The starting design is a 73-residue minibinder that rests a helix and the loop after it against its target, cobalt-precorrin 5A hydrolase from Acidobacteriaceae.

Target sequence: MSRSVSIGIGCSSRTTAGDVLDLIRTCGVELAPDIVLATLDRHSTIAQAVSEELGLSLKLFPANILAEVSGVITHSSLAAEKVGTSSVAEASALAALGPDAKLTMPRRTGHLCTCAVAVLQ

Starting design: SNYEYTVVVRREPAASPNTRDARLYDKNGNELAALTVTVPAGATDDQIMDAGLDAVHRKHSYVDFDELDAEVV

Co-folded model of the target and the binder:
């Protein structure tokens, strides 16, 4: 039996590929080529550098797709306001695997970047 | 801009040499918050910007890094 694993990342305007690599290495995921790295489409340069270094597949998503993703944990704690998606890392990890995916690691913050991990059985 | 929010951090020290006054704005220029940002001693503009981004993310958890930019003035 196999399952699918994704790593979602979020980036600030000042994030480096090194910042993202450092954070991913704390996630506890055994890296393999069938693991998908996922993020917002405007982060393509950082995402390509990270995916090449780690030997991962890559998926990029536009913001409007990420805004529609269900199962994001971090923004669901905001009871009073709808502000769109509050976690690119969580939304992109889920979007990479589809609607039945579940977060196994909610948003974790590194140096000016975030990551999350999702699985699909 | 591609960002929903911008934190604008003052270069000049505030109440102490390790603090700066900052303001958070939405993309339409509305001020959303005022905050104090802690910076390292002798902080460069890059360090001030990094500290501003980190401070907003910690204090206003609904603001994700992907939606946030920083400026120093």
């Amino acid at each position: 039996m196999s399952r699918s694993v994704s790593i979602g990342i979020g980036c600030s305007s000042r994030t480096t590929a090194g910042d993202v690599l450092d954070l991913i290495r704390t996630c506890g995921v055994e890296l393999a080529p069938d693991i998908v790295l996922a993020t917002l489409d405007r982060h393509s340069t950082i995402a390509q550098a990270v995916s090449e270094e780690l030997g991962l597949s890559l998926k990029l998503f536009p913001a409007n797709i990420l805004a529609e993703v269900s199962g994001v944990i971090t923004h669901s704690s905001l009871a009073a306001e709808k502000v769109g998606t509050s976690s690119v890392a969580e939304a992109s990890a889920l979007a990479a695997l589809g609607p039945d995916a579940k977060l196994t690691m909610p948003r974790r913050t590194g140096h000016l970047c975030t990551c999350a991990v999702a699985v699909l059985q | 801009s591609n960002y929903e929010y911008t934190v604008v951090v003052r270069r000049e020290p505030a109440a102490s040499p390790n603090t700066r006054d900052a303001r958070l704005y939405d993309k339409n220029g509305n001020e959303l918050a005022a905050l104090t940002v802690t910076v390292p001693a002798g902080a460069t503009d890059d360090q001030i910007m990094d500290a501003g981004l980190d401070a907003v993310h910690r204090k206003h958890s609904y603001v994700d890094f992907d939606e946030l930019d920083a400026e120093v003035v």

On the binder's helix, Asp46 and Asp50 form salt bridges with the target's Arg14, and Met49 lies against that arginine. The binder's Leu53 touches the target's Arg14 and Leu112, while its His57 hydrogen-bonds to the target's Thr109.

In the binder's loop, the Ser61 backbone and the Asp64 carboxylate engage the target's Arg107, and Phe65 nestles among the target's Ser12, Thr109, Leu112, Cys113 and Thr114. The binder's Asp66 hydrogen-bonds with the target's Cys11, Arg42 and His43.

Every structure and every effect on binding here is a computational judgement, not a measurement. Each mutant is built on the running best and compared with it.

Q: What happens with L53S in the helix and D64H in the loop?

A: This mutant is expected to be a much weaker binder. No reliable pose emerges, so we can only reason from what is removed. Serine is too small to reach as leucine does toward the target's Arg14 and Leu112, and histidine lacks the negative charge that pairs with its Arg107. Either loss could matter.

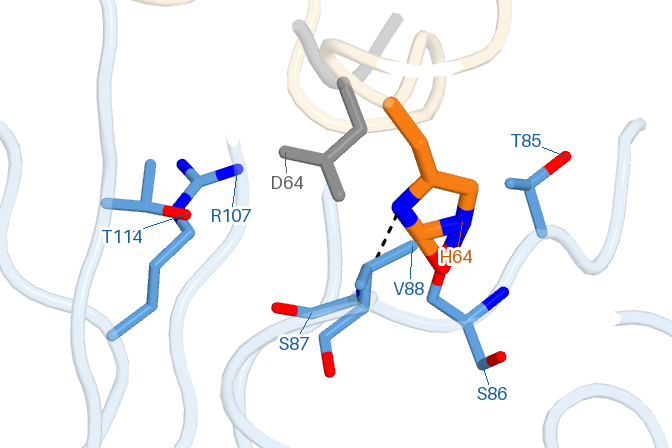
D64H near the target's Val88 and Arg107, with the old side chain gray, the new one orange and target residues blue. These views use one predicted model apiece and draw its polar contacts as dashes; the discussion ignores those that don't recur across predictions.

Q: How does the design respond to L53I with D66Y?

A: Computed binding goes down sharply. Isoleucine keeps the leucine's partners and adds the target's Ser12, but tyrosine gives up the aspartate's hydrogen bonds and only grazes the target's Arg42. The binder shifts, gaining bonds from its Asp54 to the target's His111 and Leu112 while losing those from its His57 and Ser61. Tyrosine looks the likelier cause, though the pair cannot prove it.

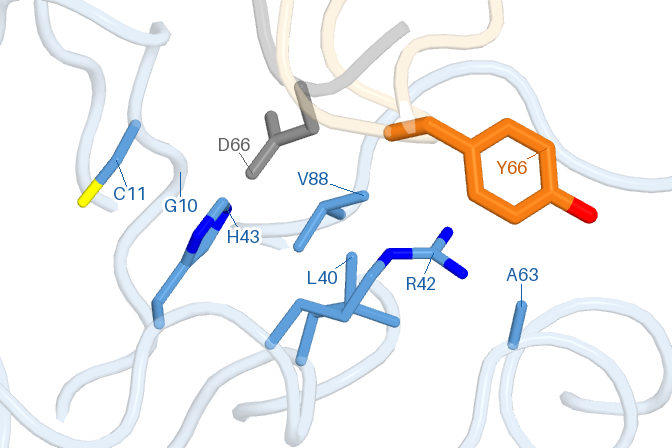
D66Y with the target's Cys11, Arg42, His43 and Val88.

Q: Suppose we combine H57W and D66I?

A: The pair is predicted to be very harmful, and the binder cannot be placed with confidence. Tryptophan is much bulkier than the histidine that bonds to the target's Thr109. Isoleucine has no polar group to offer the target's Cys11 backbone or His43. We cannot divide the blame between them.

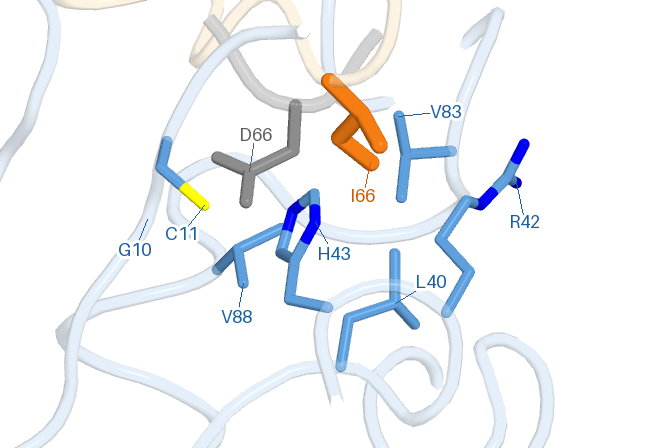
D66I among the target's Gly10, Cys11, Arg42 and His43.

Q: What does L53F do on its own?

A: It is predicted to weaken binding. Phenylalanine still lies against the target's Arg14 and Leu112, and it also reaches Ser12. Touching more of the target is no guarantee of a better fit, and the rigid, flat ring probably suits this space less well than leucine.

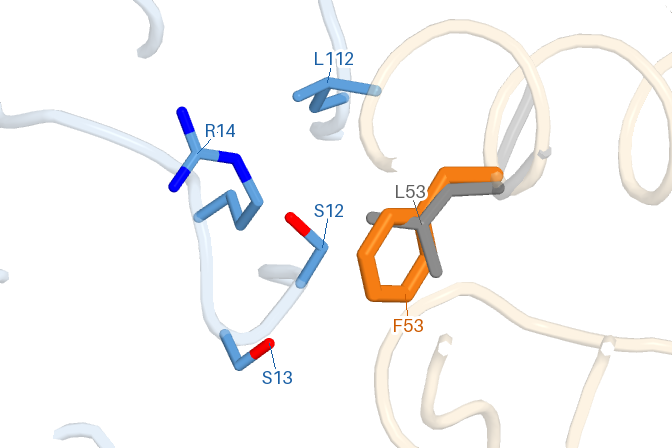
L53F beside the target's Ser12, Arg14 and Leu112.

Q: What about D46W, earlier in the helix?

A: The modelled interface deteriorates badly, leaving no dependable pose. The aspartate both rests against the target's Arg14 and pairs with its charge. Tryptophan can stack on arginine in other settings, but here the lost charge, the added bulk or both seem to outweigh that possibility.

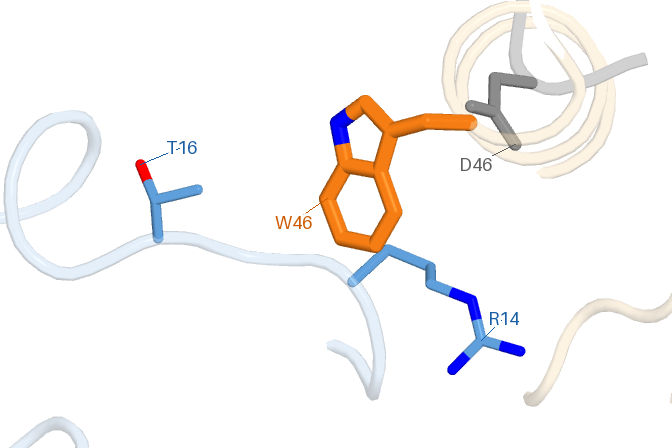
D46W near the target's Arg14 and Thr16.

Q: How do D66G and L68N fare together?

A: They are predicted to weaken binding greatly, and the binder's placement becomes uncertain. Glycine removes the carboxylate that bonds to the target's Cys11 and His43, and it makes the loop more flexible. The binder's Leu68, in a strand, has no lasting target contact, so asparagine there might act through the binder's own fold.

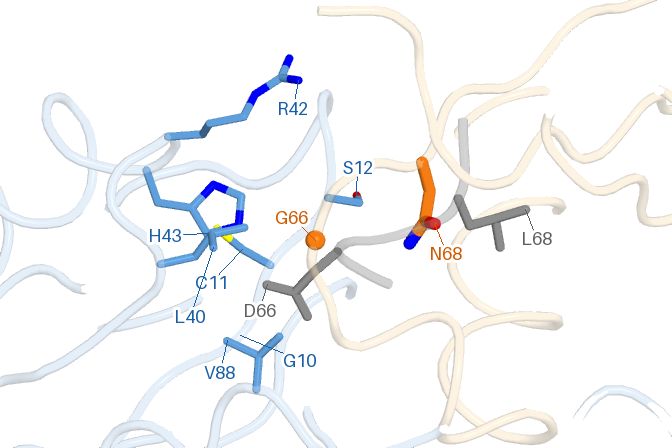
D66G and L68N, with the target's Cys11, Arg42, His43 and Val88.

Q: What follows from D46T and S61E?

A: Computed binding goes down. Threonine hydrogen-bonds to the target's Arg14 but cannot form a salt bridge. Glutamate might seem a natural partner for the target's Arg107, yet it makes no stable contact, and the serine's backbone bond disappears. New packing on the target's Leu78 by the binder's Tyr5, Leu24 and Val63 apparently does not compensate.

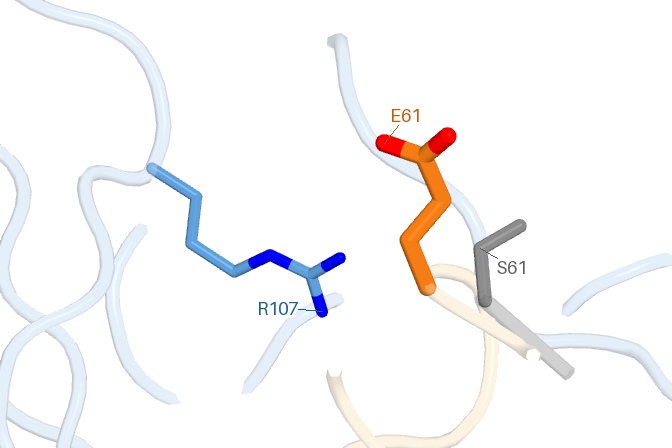
S61E and the target's Arg107.

Q: And D69G, in a strand of the binder?

A: This mutant is expected to be a weaker binder. The aspartate only brushes the target's Ser13, and glycine has no consistent contact, so the interface explains little. Glycine generally favors strands poorly and may loosen this one.

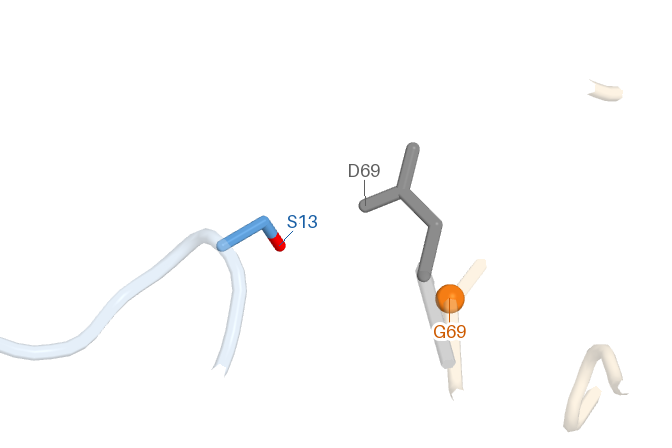
D69G near the target's Ser13.

Q: What do we get from M49L with D69E?

A: The modelled interface improves, and this mutant becomes the running best. Leucine lies against the target's Arg14 as methionine does, while glutamate has no regular target contact. Perhaps the less flexible leucine supports the arginine better, or glutamate suits the strand better than aspartate. The contacts do not settle it, and both swaps are carried forward.

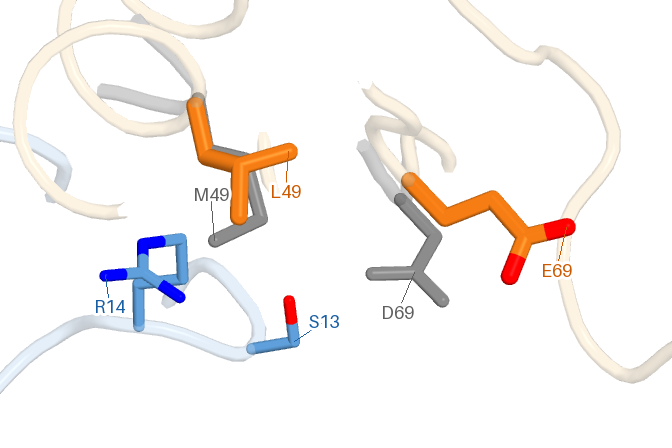
M49L and D69E with the target's Ser13 and Arg14.

Q: Now take D50I and L53F, both in the helix. What is the result?

A: Computed binding goes down steeply. Isoleucine keeps contact with the target's Leu112 but forfeits the salt bridge to its Arg14, and the binder's Leu49 also loses touch with that arginine. Phenylalanine again adds the target's Ser12. The drop exceeds the earlier one for L53F alone, suggesting that the charge at position 50 matters.

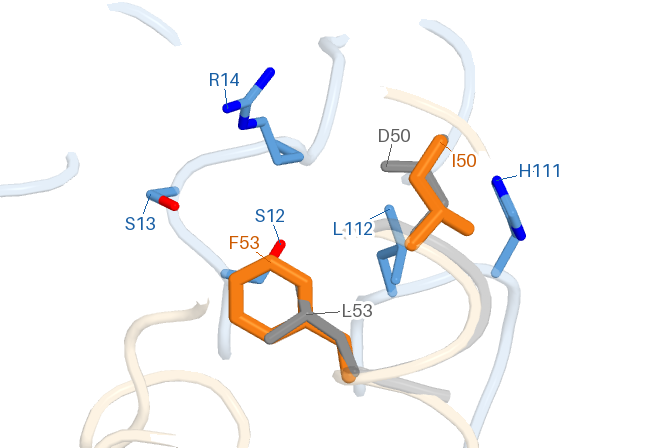
L53F and D50I beside the target's Ser12, Arg14 and Leu112.

Q: What comes of L32I, in a strand, and E67D, in the loop?

A: The pair is predicted to be helpful, and both swaps join the running best. Neither leucine nor isoleucine at position 32 has a sustained target contact. At 67, glutamate skims the target's Arg42 and Thr85, and the shorter aspartate skims only Arg42. These contacts do not explain the gain, which may come from subtle changes in the binder's shape.

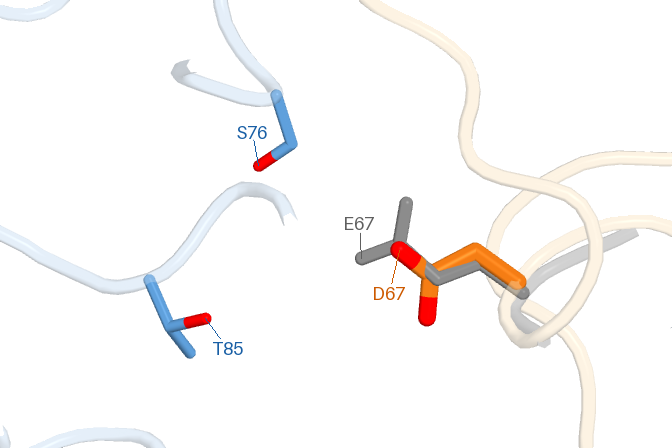
E67D near the target's Ser76 and Thr85.

Q: What if the swap is L53R?

A: This mutant is expected to be a far weaker binder, with no trustworthy pose. Leucine occupies a spot between the target's Arg14 and Leu112. Arginine would bring a positive charge beside another one and disturb a nonpolar contact, a plausible double penalty.

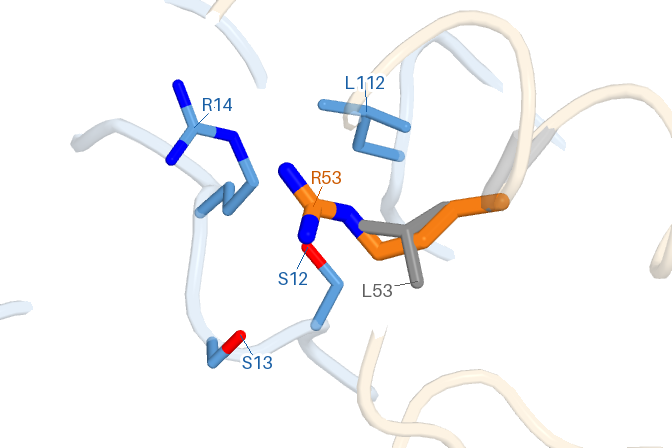
L53R laid onto the earlier design's pose, with the target's Arg14 and Leu112.

Q: How do the neighboring swaps H57Y and R58H turn out?

A: They are predicted to be harmless but no real help, so the running best stands. Tyrosine keeps a hydrogen bond to the target's Thr109, adds one to its Arg107 and touches its Thr114. Meanwhile the binder loses Ser61's bond to Arg107, Phe65's contact with Thr109 and the faint contacts at position 58. Gains and losses may simply cancel.

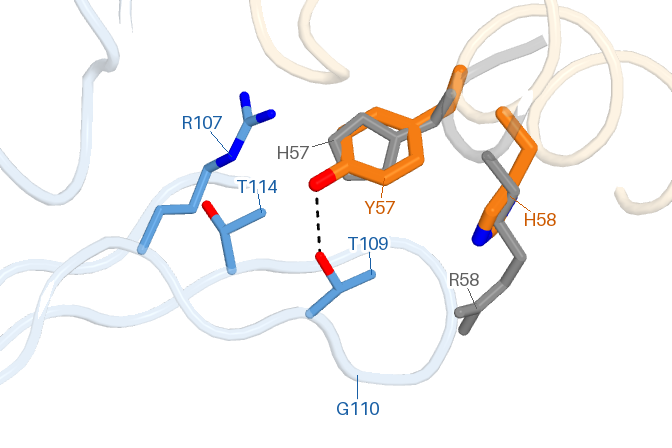
H57Y and R58H with the target's Arg107, Thr109, Gly110 and Thr114.

Q: What happens when L53F is paired with D64S?

A: The modelled interface deteriorates severely. Phenylalanine makes the same contacts as before. Serine keeps neither the aspartate's salt bridge to the target's Arg107 nor its hydrogen bond to the target's Val88 backbone, and the binder's Ser61 lets go of Arg107 too. Since L53F alone costs less, these losses probably add to the damage.

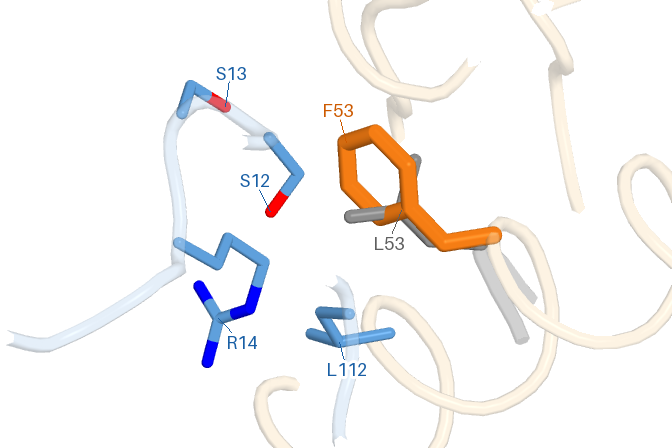
L53F next to the target's Ser12, Arg14 and Leu112.

Q: Consider R58L with D64E. Which way does it go?

A: The pair is predicted to weaken binding substantially. Leucine gives up only glancing contacts with the target's Thr109 and Gly110. Glutamate preserves the salt bridge to the target's Arg107, but it lies against Ser86 and Ser87 and misses the Val88 backbone bond. Length may matter as much as charge here, although R58L could contribute.

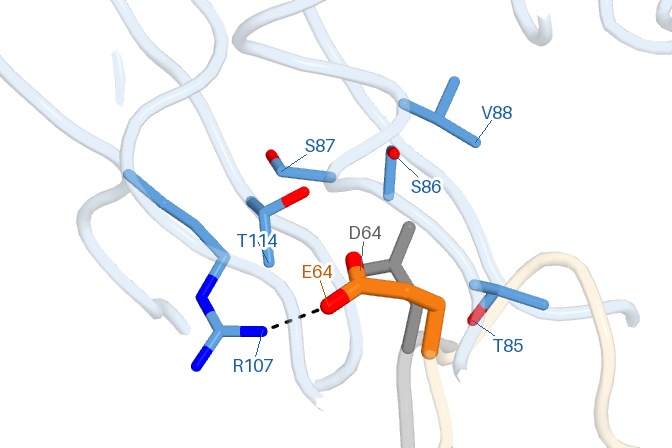
D64E among the target's Ser86, Ser87, Val88 and Arg107.

Q: What does A22G, in another strand, bring?

A: Computed binding stays about level, and the swap is not kept. Neither residue holds a contact with the target. Elsewhere, the binder's Asp46 gains a backbone hydrogen bond to the target's Arg14, and its Tyr62 leaves the target's Leu78, with little net effect.

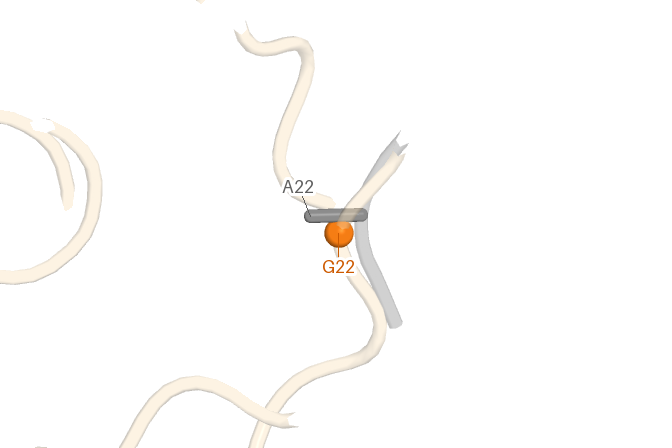
A22G, with no target residue close enough to be drawn.

Q: What is the effect of D66W alone?

A: It is predicted to be very harmful. The binder's backbone still bonds to the target's Cys11 and Arg42, and the ring meets the target's Leu40, Ala63 and Val88. However, the side-chain hydrogen bonds to Cys11 and His43 are gone. This single swap suggests that nonpolar bulk cannot replace the aspartate's polar grip, which fits the tyrosine, isoleucine and glycine mutants too.

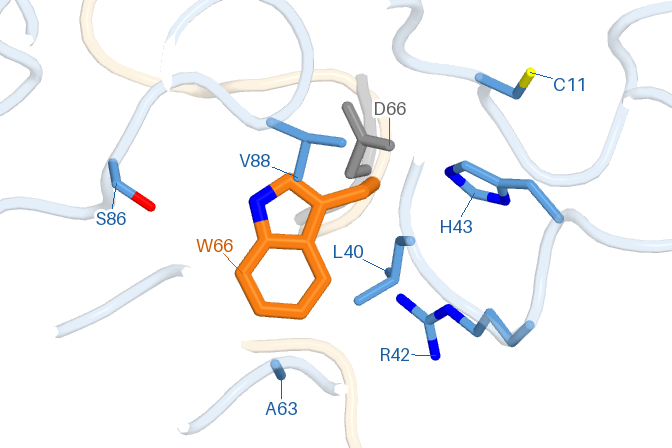
D66W with the target's Cys11, Leu40, His43 and Val88.

Q: What about D54M, in the helix?

A: It is predicted to strengthen binding and is carried into the running best. Aspartate hardly reaches the target's Leu112, whereas methionine settles against both Leu112 and His111. A long, flexible, nonpolar side chain probably covers this patch better than a short, charged one.

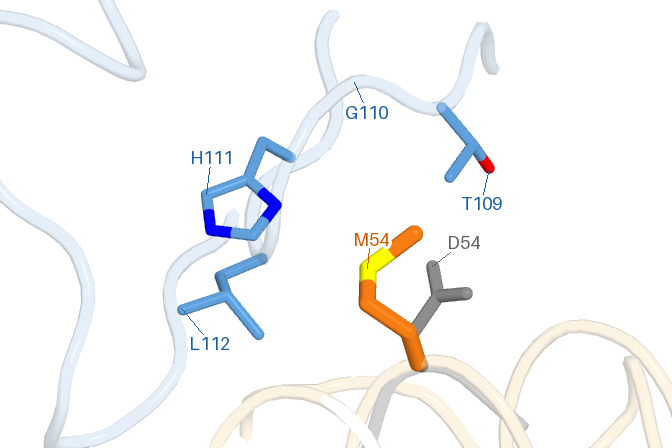
D54M beside the target's His111 and Leu112.

Q: How does Y3W, near the binder's N-terminus, fare with D64L?

A: Computed binding goes far down. Tryptophan turns the tyrosine's light contact into packing on the target's Ser12, Ser13, Arg42 and His43. Leucine, however, loses the aspartate's bonds to the target's Arg107 and Val88. The binder moves, engaging the target through its Asn2 and Glu4 while its Asp50 and Met54 leave the target's Leu112. Either swap could drive that shift.

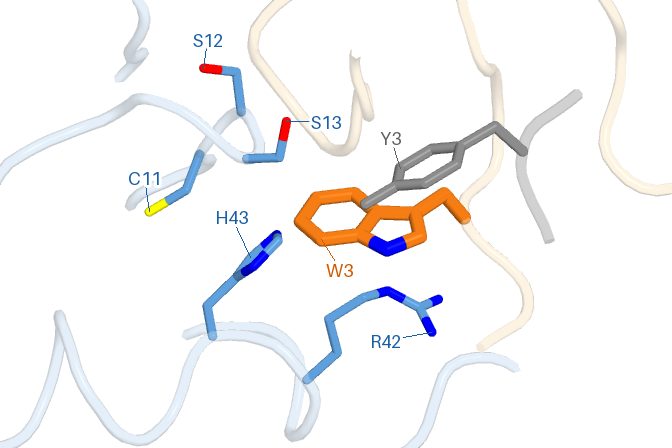
Y3W near the target's Ser12, Ser13, Arg42 and His43.

The best design overall carries L32I, M49L, D54M, E67D and D69E. It is expected to be a much stronger binder than the start, and its interface is predicted with confidence.

Final design: SNYEYTVVVRREPAASPNTRDARLYDKNGNEIAALTVTVPAGATDDQILDAGLMAVHRKHSYVDFDDLEAEVV

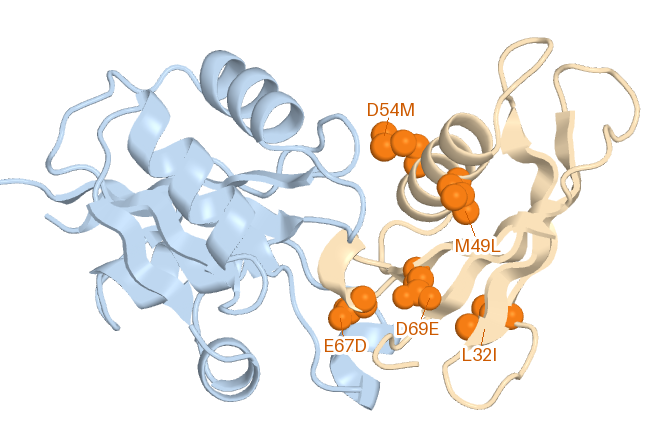
The whole final complex, with the target pale blue, the binder pale orange and the side chains that differ from the start as orange spheres.

So what does this target want? Along the binder's helix, the predictions favor acidic residues at 46 and 50 to pair with the target's Arg14, with leucines at 49 and 53 alongside. They favor methionine at 54 against the target's His111 and Leu112, the only gain traced to a single swap. Position 57 suits a ring that can hydrogen-bond to the target's Thr109, either histidine or, apparently, tyrosine.

In the binder's loop, the favored design keeps Ser61's backbone bond to the target's Arg107 and the untested Phe65 against the target's Leu112 and its neighbors. It keeps aspartate at 66 for the target's Cys11 and His43, and at 64 for its Arg107 and Val88, although position 64 is only ever changed alongside another swap.

The predictions argue against trading the aspartates at 46, 50, 64 and 66 for nonpolar bulk, against an aromatic ring or a positive charge at 53, and against glycine at 69. They favor keeping the short, charged side chains that already have partners and adding nonpolar contact beside the target's Leu112.